# Fitting a minibinder to a Streptomyces DUF2690 protein

The target is a DUF2690 domain-containing protein from Streptomyces. Its binding site combines beta strands with neighboring loops, and mixes aromatic side chains with glycines and polar residues.

Target sequence, possibly one domain of the protein: MNPARVLKSLAAGAALTAAALAVPTATAAAAPADCSYSSVTRSNVELYGHVGYVELMYSSGCHSTEAHFHVDSSFLANHSGWNVTLWVGNGRKSDSNSQSVVVTTPYPNNTSYADYWSAPIGIYGQPTEQFVAGVTWTYNACHGEWGSGWHDYTNGYNYGDGGAYNYSQGCHG

Starting minibinder, 63 residues: MKKVTKEEFYEGLWNVSQETGVPMFVLLNRLKNKGLLDKITTKEDQKEILEKLKEEIKEEKKK

The binder meets the site with its first two helices and the loop between them. Each design mutates the template, meaning the best design so far, and is compared with it. All structures and binding effects here are computed, and only experiments could confirm them.

## Helix 2 along the strands and loops

The first design puts glutamate in place of Phe25 and asparagine in place of Lys34, and is predicted to bind better. Like phenylalanine, Glu25 lies against target Trp87, Trp150 and Tyr165. It loses target Val132 but reaches Gly162 and adds a hydrogen bond to Trp150. Position 34 has no steady contact either way, so Glu25 is the likelier contributor, though its effect is not isolated. Both mutations enter the template.

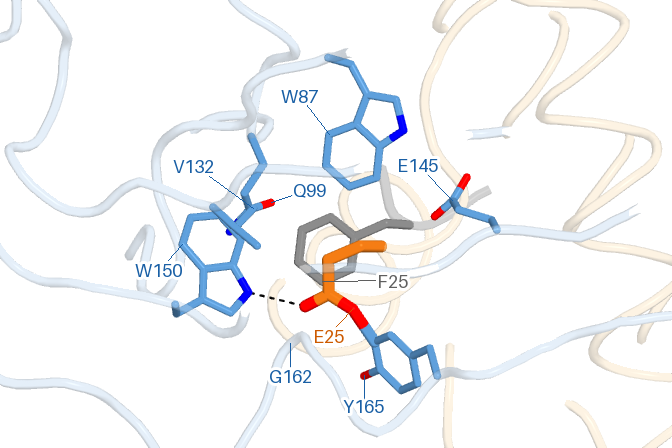
Glutamate in place of Phe25 near target Trp87, Trp150 and Tyr165, with the old side chain gray, the new one orange and target residues blue. Each close-up shows one of several predicted models, with close polar atoms joined by dashes; the description keeps to bonds found in a majority of the models.

With aspartate in place of Asn33, the design comes out far behind in the prediction. Asn33 hydrogen-bonds to target Gln99, whereas the mutant cannot be placed reliably. Trading a hydrogen-bond donor for a negative charge may be the cost.

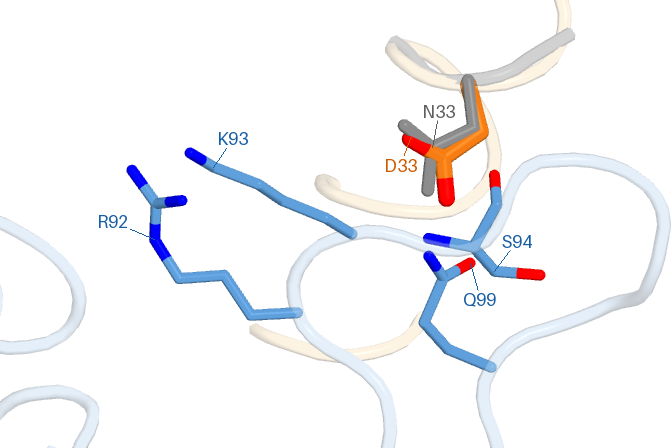
Aspartate in place of Asn33, overlaid on the template pose near target Lys93, Ser94 and Gln99.

Combining valine in place of Leu28 with aspartate in place of Asn33 is expected to hurt badly. The original residues touch target Tyr165 and Gln99, respectively, but no dependable complex emerges for the mutant. Aspartate alone does similar damage, so valine's effect is unknown.

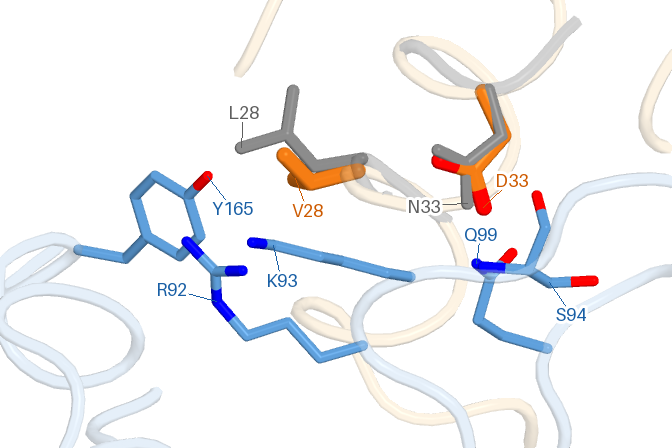
Valine in place of Leu28 and aspartate in place of Asn33, overlaid on the template pose near target Gln99 and Tyr165.

Glutamine in place of Asn33 is predicted to bind far worse, with no clear docking arrangement. It retains the amide that asparagine offers target Gln99 but extends it by one carbon, suggesting that length matters here too. Asn33 stays.

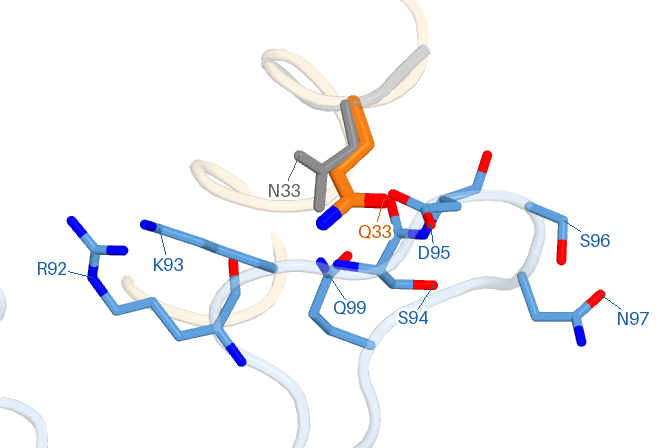
Glutamine in place of Asn33, overlaid on the template pose near target Lys93, Ser94 and Gln99.

## Around target Trp87, Trp150 and Tyr165

Phenylalanine in place of Val26 comes out ahead in the prediction. Valine touches target Gln99 and Ser100; with phenylalanine, the binder shifts and the ring settles among target Trp87, Gly89, Val102, Val132 and Trp150. Filling this largely nonpolar patch probably buries more hydrophobic surface. Phe26 is carried forward.

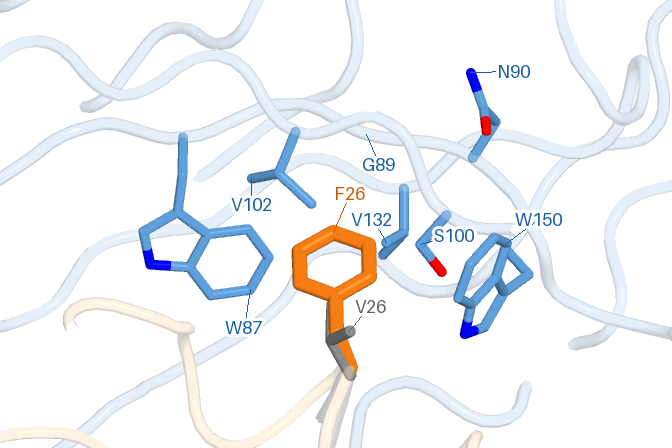
Phenylalanine in place of Val26, with target Trp87, Val102, Val132 and Trp150.

A design with glycine in place of Leu28 is expected to be a stronger binder. Leucine only grazes target Tyr165, while Gly28 hydrogen-bonds to it through the backbone. The pose shifts, bringing binder Phe9 and Leu13 against the same tyrosine. Glycine usually destabilizes a helix, but here it seems to make room for the target's ring. Gly28 joins the template.

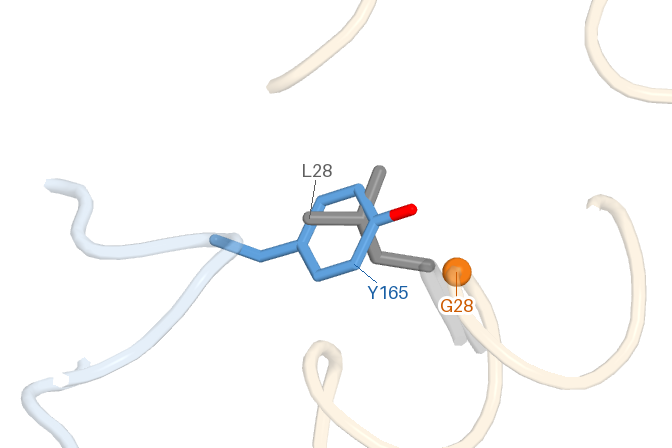
Glycine in place of Leu28, beside target Tyr165.

Glutamate in place of Phe26 is expected to hurt greatly. The template's ring sits among the target's tryptophans and valines, and the mutant finds no convincing position. A carboxylate would probably shed water there with little compensation.

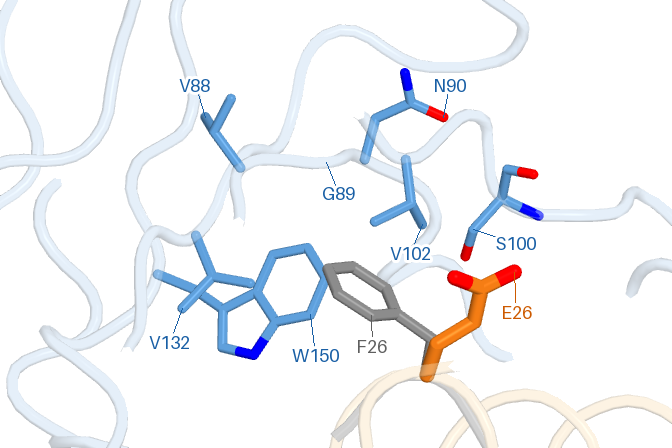
Glutamate in place of Phe26, overlaid on the template pose near target Val102, Val132 and Trp150.

Phenylalanine in place of Tyr10 leaves predicted binding about the same. Either ring rests against target Tyr165 and Tyr167, which suggests that the hydroxyl adds little. The template keeps Tyr10.

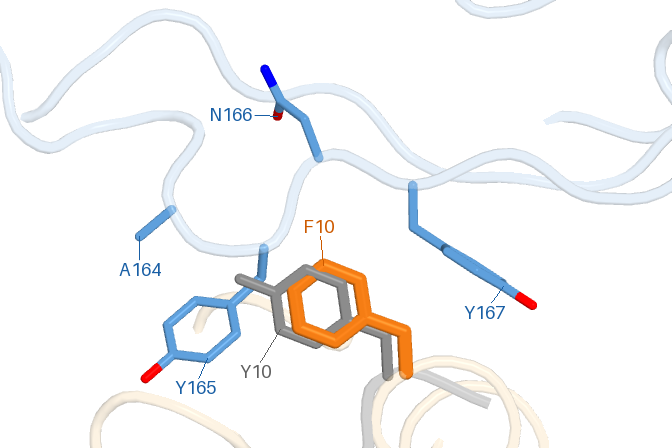
Phenylalanine in place of Tyr10, beside target Tyr165 and Tyr167.

With aspartate in place of Phe26, the design is expected to be a much weaker binder, and its placement is uncertain. Short and charged, aspartate seems poorly suited to the nonpolar surface that phenylalanine covers around target Val102 and Val132.

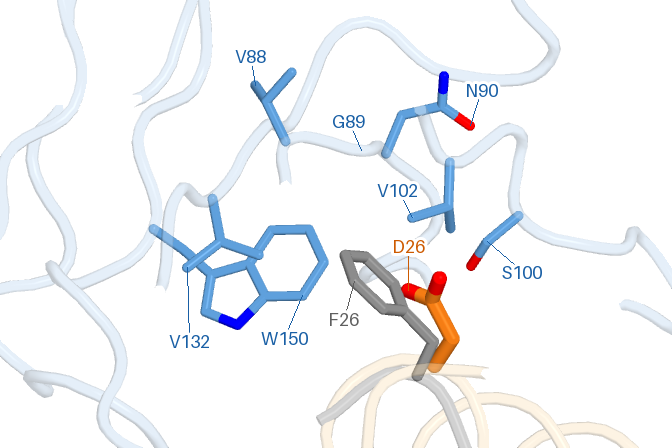
Aspartate in place of Phe26, overlaid on the template pose near target Val102, Val132 and Trp150.

Asparagine in place of both Phe9 and Lys32 comes out roughly level in the prediction. Position 9 loses its contact with target Tyr165. Position 32 sheds a positive charge near target Arg92 and now brushes Tyr165. Lost packing and relieved repulsion may cancel, or both may be minor. Neither mutation is kept.

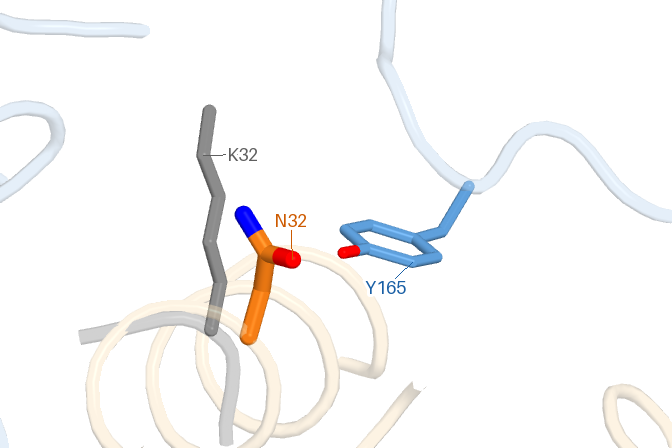
Asparagine in place of Lys32, near target Tyr165.

Glycine in place of Glu25 is predicted to bind far worse. In the template, glutamate lies against target Trp87 and hydrogen-bonds to Trp150 and the backbone of Ala164 and Tyr165. Glycine retains only the backbone bond to target Glu145. The side chain's contacts apparently outweigh any repulsion from Glu145, and another glycine may also loosen the helix.

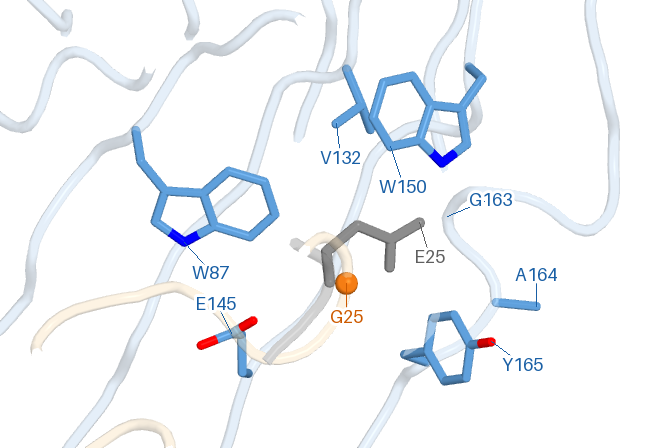
Glycine in place of Glu25, with target Trp87, Glu145, Trp150 and Ala164.

## The loop around target Ser94

Leucine in place of Asn34 makes little difference to predicted binding. Both side chains merely skim target Asn97, so a hydrophobic group probably has little to bury. Asn34 remains.

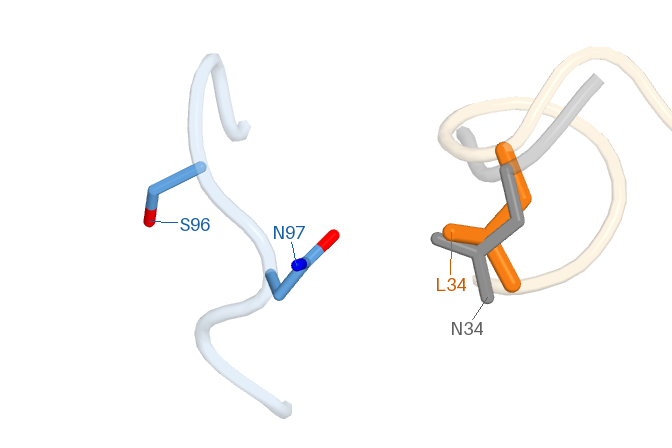
Leucine in place of Asn34, near target Ser96 and Asn97.

Aspartate in place of Asn33, together with tyrosine in place of Glu60, comes out behind in the prediction. In this template Asn33 hydrogen-bonds to the backbone of target Lys93 and rests on Ser94; in the shifted mutant, Asp33 only brushes that loop. Tyr60 reaches target Ala11, Thr17 and Ala18, outside the main site, whereas Glu60 has no steady partner. The earlier aspartate result makes Asp33 the likelier cause, and both mutations are dropped.

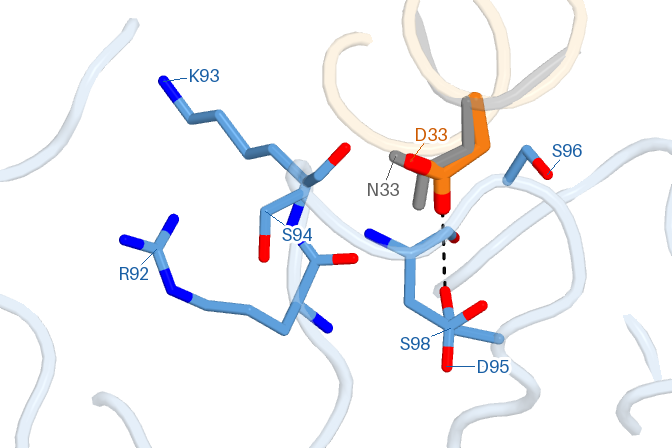
Aspartate in place of Asn33 near target Arg92, Lys93 and Ser94, with the template overlaid on the new pose.

## Helix 2 facing target Trp150

A design carrying tyrosine in place of Asn29 and methionine in place of Glu60 is predicted to bind far worse. Asn29 lightly touches target Gly91, Arg92, Trp150 and Tyr165, while Glu60 makes no lasting contact. Tyrosine might crowd that space, but without a reliable structure or separate mutations, the cause stays open.

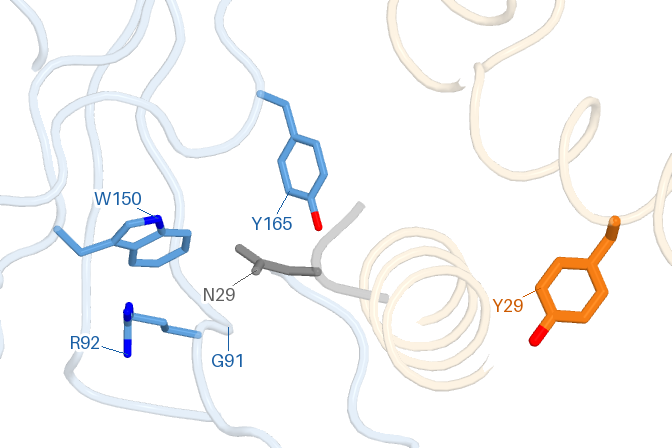
Tyrosine in place of Asn29, overlaid on the template pose near target Arg92, Trp150 and Tyr165.

Serine in place of Phe26 falls far behind in the prediction and yields no trustworthy complex. Serine is neutral, so charge alone cannot explain the losses at this position. Their likely common cause is removing the ring from the patch lined by target Trp87 and Trp150.

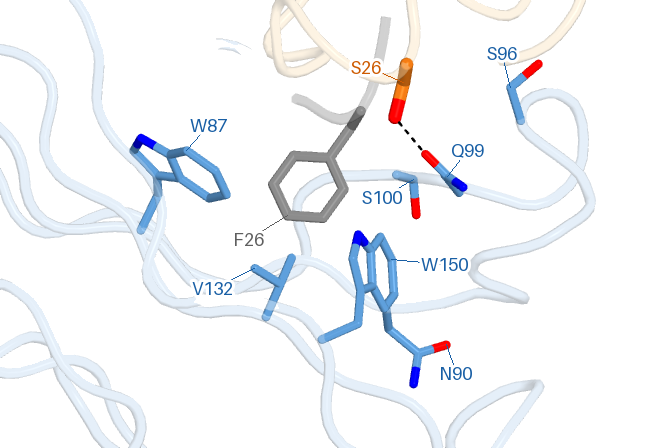
Serine in place of Phe26, with target Trp87, Val132 and Trp150.

With histidine in place of Asn29, expected binding is essentially unchanged. Histidine turns glancing contacts with target Arg92, Trp150 and Tyr165 into closer packing and hydrogen-bonds to Trp150. These contacts do not explain the lack of gain, and the template keeps Asn29.

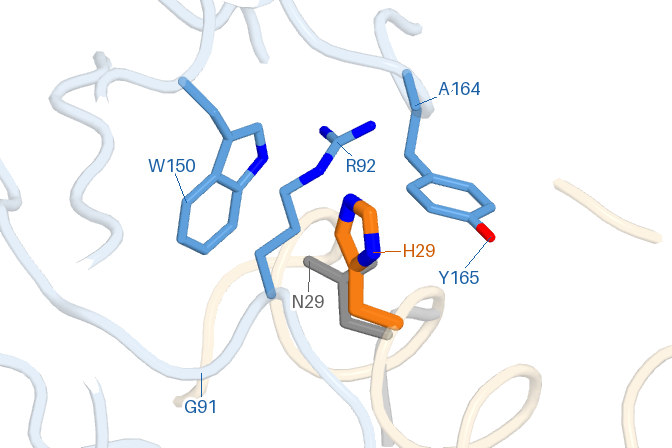
Histidine in place of Asn29, among target Arg92, Trp150 and Tyr165.

Aspartate in place of Glu25 is expected to weaken binding sharply. It still touches target Trp87 and Tyr165 and keeps the backbone bond to Glu145, but loses the hydrogen bonds to Trp150 and the backbone of Ala164 and Tyr165. One carbon shorter, it seems to pay for a negative charge near Glu145 without reaching the partners that compensate. Glu25 stays.

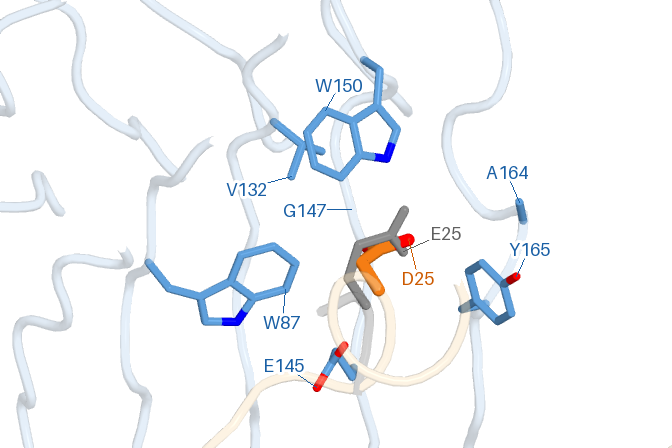
Aspartate in place of Glu25, with target Glu145, Trp150, Ala164 and Tyr165.

## The whole interface

The best design overall: MKKVTKEEFYEGLWNVSQETGVPMEFLGNRLKNNGLLDKITTKEDQKEILEKLKEEIKEEKKK

It carries glutamate in place of Phe25, phenylalanine in place of Val26, glycine in place of Leu28 and asparagine in place of Lys34. It is predicted to bind far better than the starting design, with a confidently modelled interface.

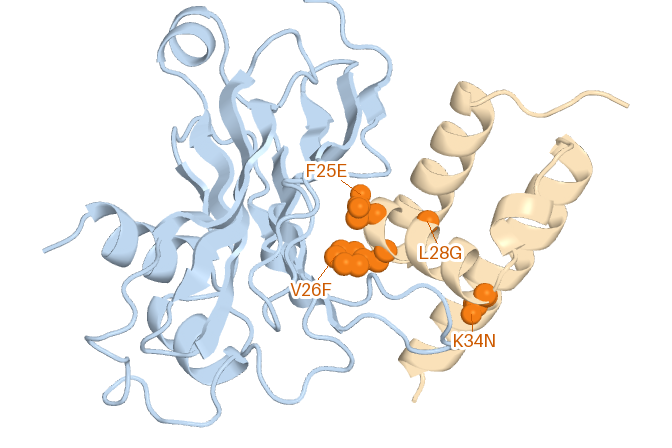
The final complex, with the target pale blue, the binder pale orange and side chains that differ from the start as orange spheres.

The predictions favor a binder anchored by the start of helix 2. Position 26 calls for a large hydrophobic side chain, here phenylalanine, against target Trp87, Val102, Val132 and Trp150. Position 25 does best with glutamate, which reaches target Trp150 and the backbone of Ala164 and Tyr165. Glycine at 28 appears to let target Tyr165 approach the helix.

Around that core, the backbones of binder Met24 and Glu25 hydrogen-bond to target Glu145, aromatic rings at binder positions 10 and 14 meet target Tyr167, and binder Asn33 holds the loop at target Lys93. The predictions tolerate phenylalanine at 10, histidine at 29 and leucine at 34. They argue against shortening Glu25, putting acidic or small polar residues at 26, and exchanging Asn33 even for its close relatives aspartate and glutamine.